A binder for this site on glycerol-3-phosphate dehydrogenase [NAD(P)+] from Bacteroidota faces a mixed chemical problem. It has to cover helices bearing aliphatic and aromatic side chains while accommodating the charged and polar groups among them and in the neighbouring loops.

The target sequence, possibly one domain of the enzyme: MGMEYSSVMKNIYSIAAGICHGLKYGDNFQSVLISNAIQETNRFCNATNPLHRDINESAYLGDLLVTAYSKFSRNRLFGTMIGKGYSVKTAQIEMEMIAEGYYATKCIHEINEKFKVDMPIVNAVYEILYNRASPILKIRELTEKLK

The starting design, a 94-residue minibinder: QSLLDFLEEDDDEVDEVLRAVASFIDEHRDLFFDEENGGSFTPQSKELLGLAVLIILEDYADEMGMDKAERIEFSKSFIKRFVSIFKKWLKANQ

Modelled complex:
Amino acid sequence: MGMEYSSVMKNIYSIAAGICHGLKYGDNFQSVLISNAIQETNRFCNATNPLHRDINESAYLGDLLVTAYSKFSRNRLFGTMIGKGYSVKTAQIEMEMIAEGYYATKCIHEINEKFKVDMPIVNAVYEILYNRASPILKIRELTEKLK
Amino acid sequence: QSLLDFLEEDDDEVDEVLRAVASFIDEHRDLFFDEENGGSFTPQSKELLGLAVLIILEDYADEMGMDKAERIEFSKSFIKRFVSIFKKWLKANQ
């Protein structure tokens, strides 16, 4: 079938979770962030591939969790450093690598220039990583927008 | 039947995380199950359920002060039990 954007977008939301963790947001916002990330992904996938509704889902969940763990950990660490106040470049130097969500954020943002799907979390991460927006201010804006 | 009520284990750290994940799934069932497919997972929901699990698991590991080796071992124990219970729950209720 076509590209599965949900797998790519997962890397972006791992960075977002890290930023919120670094800013010391608690479990209540964690739930809000996750539920809205699912909704954003559904909106984007429906807009870019509306026939992609097919499933055989329970068989892969264990494999998914195992194979996703190391990418998740890298993305979350990167986001945590950003939330603690590191610049993008300083965080990447300290990690001695570039987290996958850094590239994924730009890629999804550029694709969405065509589709214009409402993705407030992705947009906040993009602004923080690529336009030097304040993590404190952008996450505060999310707490006011997200339900 | 709620996933939280389906859990049988108690009194260990894996059970605490299982209950947190089950509570999240129960609270957000409409996000994970597609009405058009009789309540089946969507592919997007499967990926983002995986993300939710990893976030909850790592937040717990941070709270407990786990080092890298402890996180790996704990994660393996959790994943094994969660997948088993979740598959059984899906068969029993969906």

Every structure here, and every gain or loss in binding, is a computational estimate rather than a measurement. Each step mutates the parent, meaning the best design so far. Target residues are labelled as such; all others are the binder's.

Does N37→R with S40→R retain, exceed or fall short of the starting design's binding?

Result: it is predicted to exceed it. Both loop residues originally only graze the target. R40 now forms a salt bridge with target D54, whereas R37 finds no steady partner. The new charge pair is the likelier source of the gain, though neither mutation is tested alone. Both carry forward into the new parent.

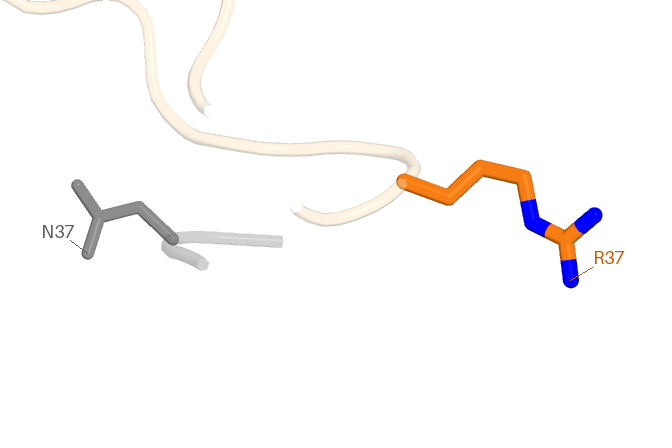
N37→R, with the old binder laid onto the new pose and no target residue near enough to draw; in close-ups, old side chains are gray, new ones orange and target residues blue. These views use one predicted model apiece and draw its polar contacts as dashes; the text goes by what most predictions agree on, which may be fewer bonds.

Do Q44→S, G50→A and L54→Q, all in helix 2, compromise recognition of the target?

Result: yes, predicted recognition is compromised. L54 lies against target L65, A68, Y69 and F72, a largely nonpolar patch where glutamine keeps only F72. S44 loses the hydrogen bond to target N42. These losses plausibly outweigh A50's new contact with target L64, and the parent stands.

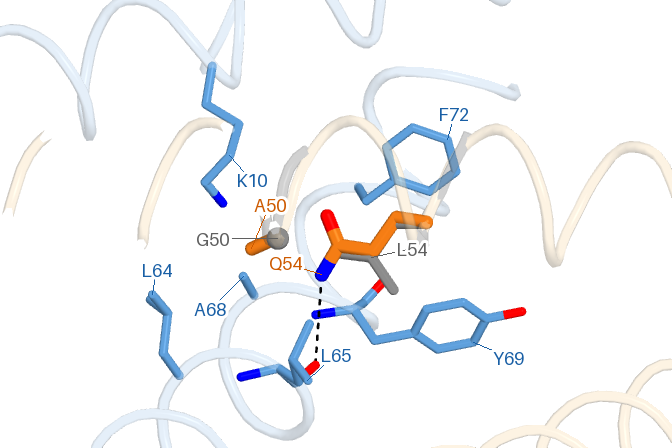
L54→Q and G50→A with target K10, L64, L65, A68, Y69 and F72.

Can A52→L, V53→I and D62→G in helix 2 be regarded as beneficial?

Result: no, they are predicted to be strongly detrimental. L52 reaches target I34, and I53 keeps valine's contact with target L65. Glycine, however, gives up D62's hydrogen bond to target H21 and salt bridge with target R76. It also favours helices poorly, making it the leading suspect.

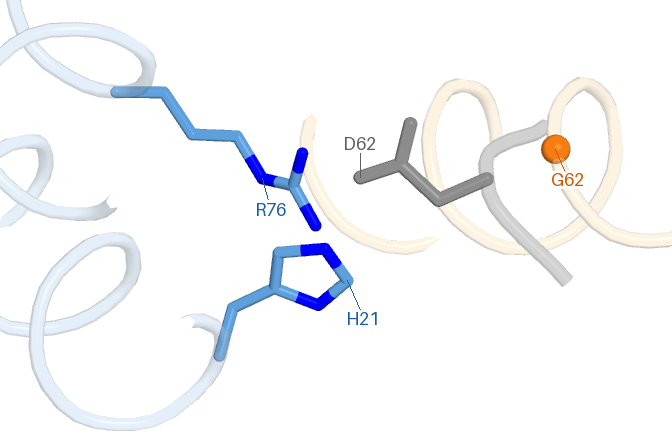
D62→G with target H21 and R76.

Is L31→Y with I79→F deleterious to binding?

Result: yes, severely so in the prediction. In the loop, Y31 keeps leucine's contacts with target S35, I38 and Q39, trading a backbone hydrogen bond to target N42 for a hydrogen bond to Q39. In helix 3, F79 touches target V66 as well as L65. A few contacts disappear elsewhere, but the local changes do not explain so large a drop.

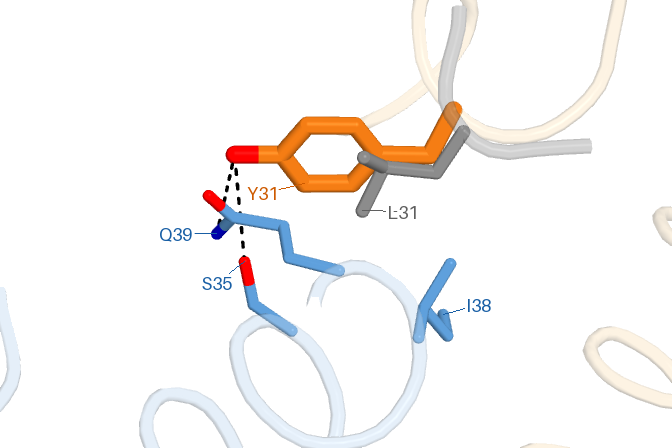
L31→Y with target S35, I38 and Q39.

Could you say whether L31→P, L48→Q, L51→D and L54→W make a favourable change?

Result: no, the prediction is very unfavourable, and the variant cannot be placed reliably. In the parent's helix 2, L48 covers target I38 and T41, and L51 meets target K10 and Y13. Burying an amide and a carboxylate there is probably costly, although the loop proline or bulky tryptophan could also contribute.

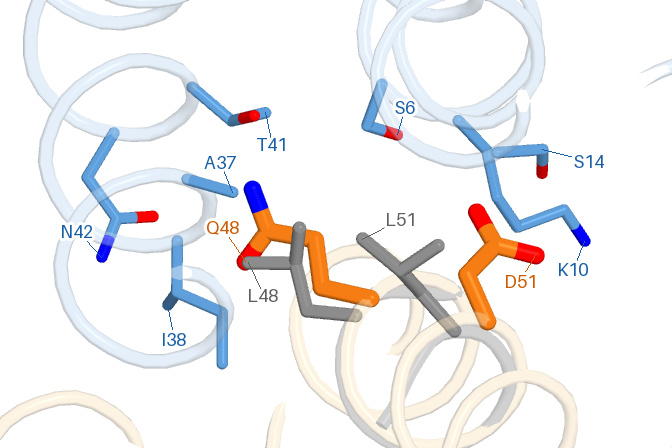
L48→Q and L51→D, laid onto the parent's pose, with target residues including K10, I38 and T41.

Does D62→Q with F82→M retain, exceed or fall short of the parent's binding?

Result: it is predicted to fall far short. Q62 hydrogen-bonds to target H21 and R76 but, being neutral, cannot keep the salt bridge. In helix 3, M82 loses phenylalanine's contact with target L61. Together with the glycine variant, this suggests that charge matters at position 62, though both tests include other mutations.

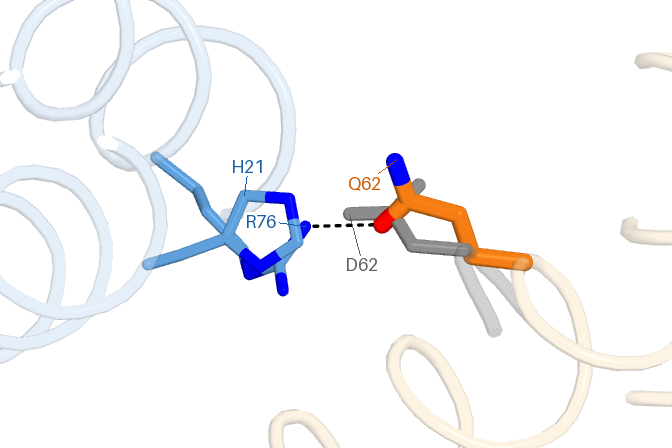
D62→Q with target H21 and R76.

Do F41→P, K46→A and I79→V compromise recognition?

Result: yes, modelled recognition suffers greatly. K46 in helix 2 lays its long chain against target L61 and L64 and hydrogen-bonds to the backbone of target A59. Alanine can do neither, touching only target Y60, which may account for the loss. V79 still meets target L65, and loop position 41 has no steady contact before or after.

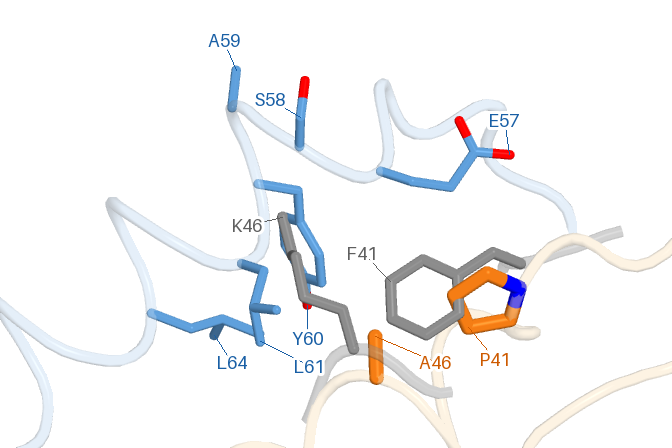
K46→A and F41→P with target E57, S58, A59, Y60, L61 and L64.

Can K46→F with L49→I be regarded as beneficial?

Result: no, the pair is predicted to be detrimental. F46 rests on target I55, abandoning lysine's hydrogen bond and both leucine contacts. One turn along helix 2, I49 loses target L61. Bulk alone seems a poor substitute for a flexible chain with a polar tip.

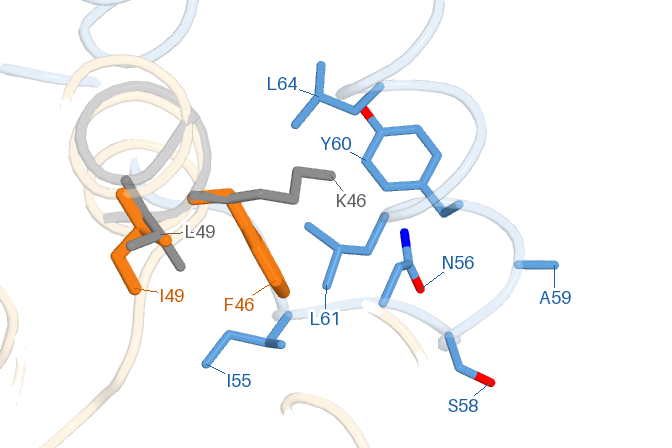
K46→F and L49→I with target residues including I55, A59, L61 and L64.

Are F24→L, L48→M, I56→L and F86→L deleterious?

Result: yes, predicted binding weakens. M48 adds target Y13 and A37 to its contacts, and L56 keeps target I34. But L24 in helix 1 loses target S31 and S35, keeping only I34, and L86 in helix 3 scarcely reaches target L61. Shrinking two aromatic side chains may cost more than methionine recovers.

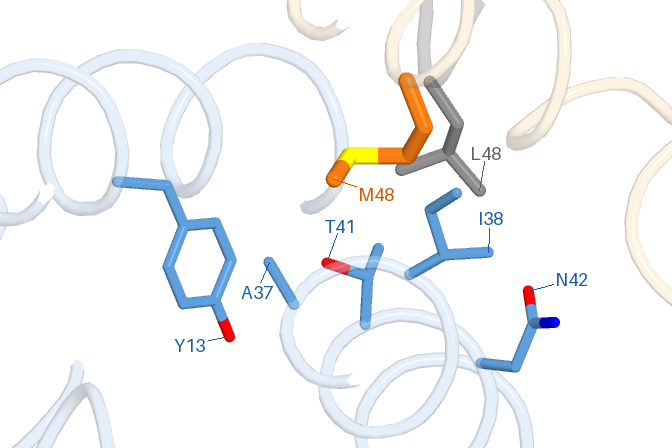
L48→M with target Y13, A37, I38, T41 and N42.

Would you call R40→E, Q44→E, E47→R and A52→S a favourable change?

Result: no, it is computed to be highly unfavourable, with no dependable pose. The parent pairs R40 with target D54 and, in helix 2, E47 with target K10. Reversing both charges would set like against like, a plausible cause, though the parts played by E44 and S52 are unknown.

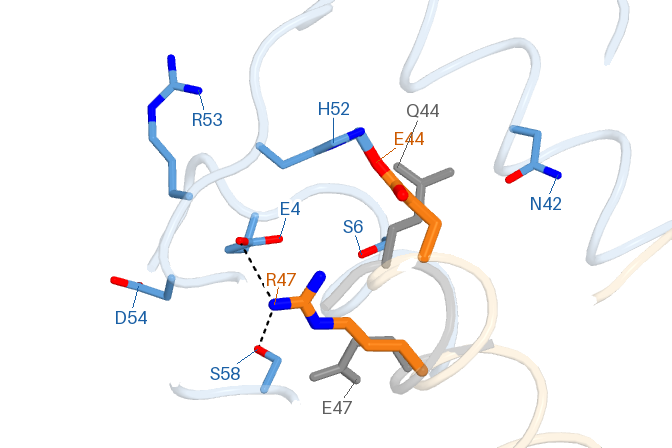
E47→R and Q44→E with target residues including E4, S6, N42 and D54.

Does E47→R with I79→A retain, exceed or fall short of the parent's binding?

Result: the prediction falls well short. R47 loses the salt bridge with target K10 and pairs instead with target E4 and E57, while A79 only brushes target L65. New salt bridges need not repay what is lost, and either mutation could be responsible.

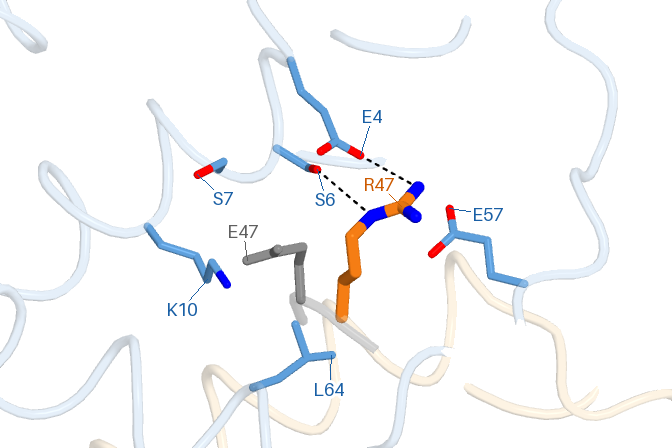
E47→R with target E4, S6, S7, K10, E57 and L64.

Do F24→Y and K87→R compromise recognition?

Result: yes, predicted recognition is badly compromised. Y24 hydrogen-bonds to target S35 and keeps I34 but loses S31. Position 87 in helix 3 makes only glancing contact either way. Elsewhere, I55 and I56 lose target Q30 and I34 respectively, hinting at a shifted fit, but the size of the drop remains unexplained.

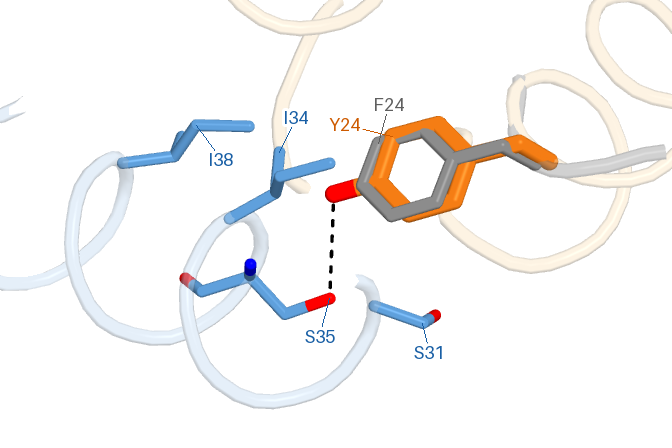
F24→Y with target S31, I34, S35 and I38.

Can F41→M, A52→Y and F86→R be regarded as beneficial?

Result: no, the modelled effect is detrimental. Where alanine hardly reaches target I34, Y52 packs against it and hydrogen-bonds to target S31. M41 makes no steady contact. R86, like leucine before it, nearly loses target L61, suggesting that phenylalanine suits this nonpolar neighbour better.

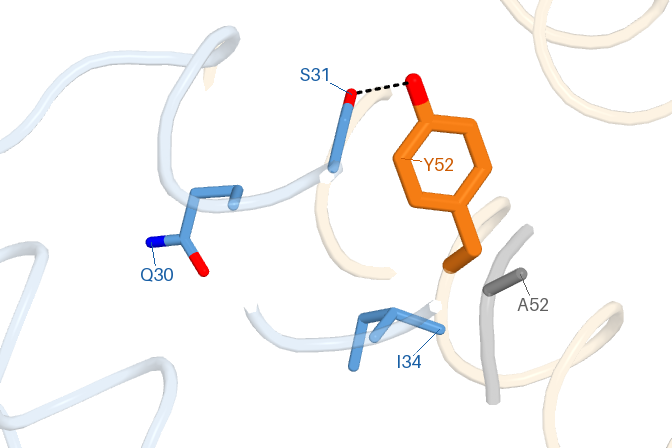
A52→Y with target Q30, S31 and I34.

Is L51→I with D59→L, both in helix 2, deleterious?

Result: yes, it is predicted to be. I51 keeps target K10 and Y13 and adds I38. L59 still touches target Q30 but forfeits aspartate's hydrogen bond to it and the salt bridge with target R76. Those polar losses may be the cause, although V53 and L54 also slip off target L65.

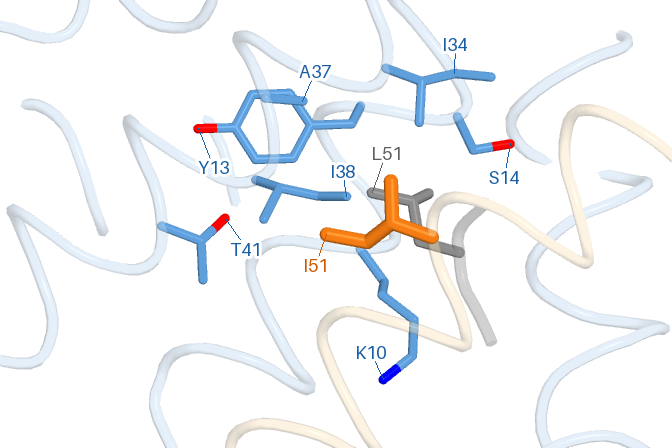
L51→I with target residues including K10, Y13 and I38.

Could you say whether F24→L with F32→I is favourable?

Result: no, it is markedly unfavourable in the model. L24 again keeps only target I34, and I32 in the loop loses phenylalanine's contact with target I38. The smaller side chains probably leave this nonpolar stretch of target helix poorly covered.

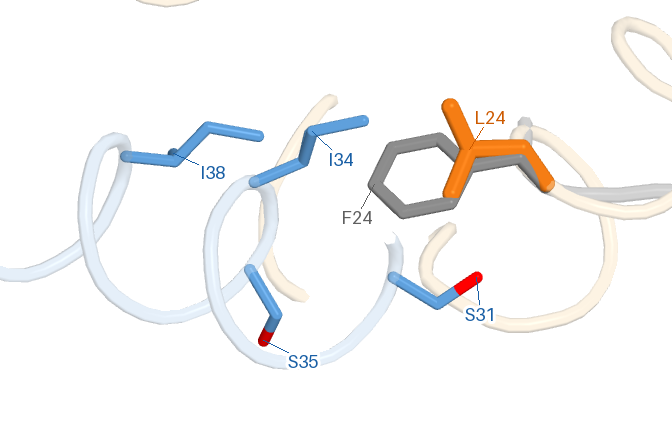
F24→L with target S31, I34, S35 and I38.

Does E47→R with K87→R retain, exceed or fall short of the parent's binding?

Result: it is expected to fall far short, and no trustworthy pose emerges. In the parent, K87 only skims target Y60, whereas E47 pairs with target K10. All three R47 variants fare very badly, which points to a preference for an acid here, though R87 also appears in another large loss.

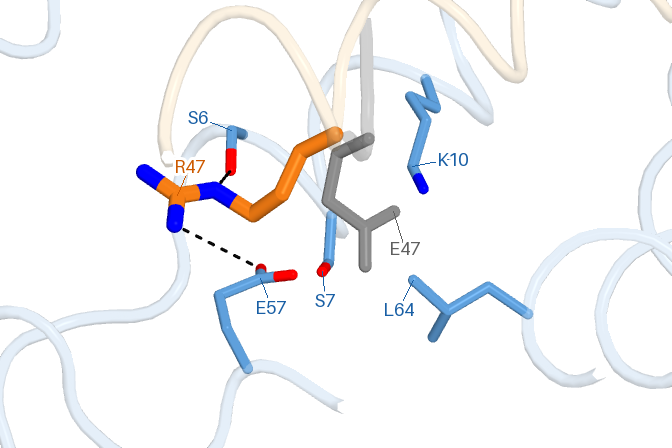
E47→R with target S6, S7, K10, E57 and L64.

Do P43→K, I55→M, A61→Q and I79→F compromise recognition?

Result: no, predicted recognition improves. In helix 2, K43 exchanges proline's contact with target I55 for a salt bridge with target E4. Flexible M55 keeps target I34 and F72 while trading A17 and Q30 for nonpolar L33. Q61 hydrogen-bonds to target Y69, which alanine does not reach, and F79 extends from target L65 to V66 and Y69. Enclosing that tyrosine may help, even as E58's hydrogen bond to it and D62's to target H21 disappear. No mutation can take sole credit, and all four carry forward.

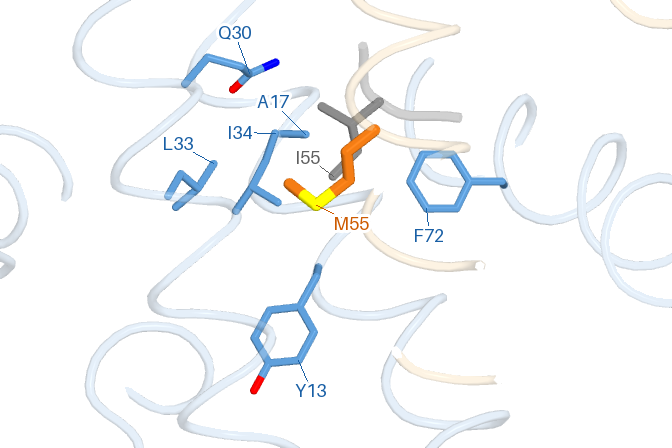
I55→M with target Y13, A17, Q30, L33, I34 and F72.

Can L31→Y, K43→E and G50→A be regarded as beneficial?

Result: yes, they are predicted to be beneficial and are kept. Y31 preserves leucine's packing and adds hydrogen bonds to target S35 and Q39. A50 settles against target K10 and L64, which glycine only grazes, and may steady the helix. E43 gives up the salt bridge with target E4, so that pair appears dispensable. Y31 with F79 fares very badly in the fourth step, and A50 belongs to the second step's loss, so their value seems to depend on the surrounding mutations.

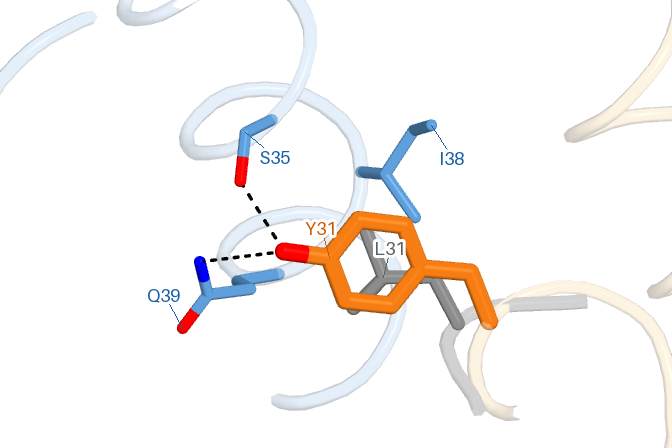
L31→Y with target S35, I38 and Q39.

This last variant is the best overall, with a confidently modelled interface and predicted binding far better than the start. It carries L31→Y, N37→R, S40→R, P43→E, G50→A, I55→M, A61→Q and I79→F.

Its sequence: QSLLDFLEEDDDEVDEVLRAVASFIDEHRDYFFDEERGGRFTEQSKELLALAVLMILEDYQDEMGMDKAERIEFSKSFFKRFVSIFKKWLKANQ

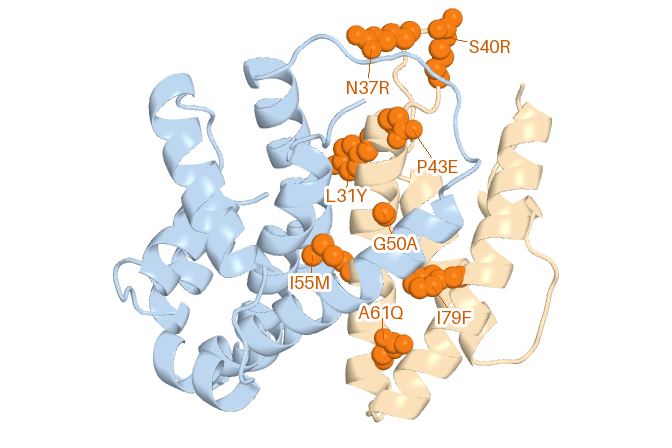
The final complex, with the target pale blue, the binder pale orange and side chains that differ from the start as orange spheres.

What, then, does this target want? Since mutations always come in groups, the preferences are inferences. The predictions favour a nonpolar face on helix 2: L48 on target I38 and T41, L51 on Y13, L54 on L65 and Y69, and M55 on L33, I34 and F72, with a small A50 beside target L64. Aromatic side chains flank it, with F24, Y31 and F32 around target I38, F79 on target L65, V66 and Y69, and F86 on target L61.

At the polar margins, they favour E47 opposite target K10, D59 and D62 opposite target R76, a long K46 along target L61 and L64, and hydrogen bonds from Q44 and Q61 to target N42 and Y69. R40 belongs to an improving step, although its salt bridge is not evident in the final model. The predictions disfavour reversing the charge at 47, neutralizing 59 or 62, putting polar groups on the nonpolar face, and shrinking the flanking aromatics.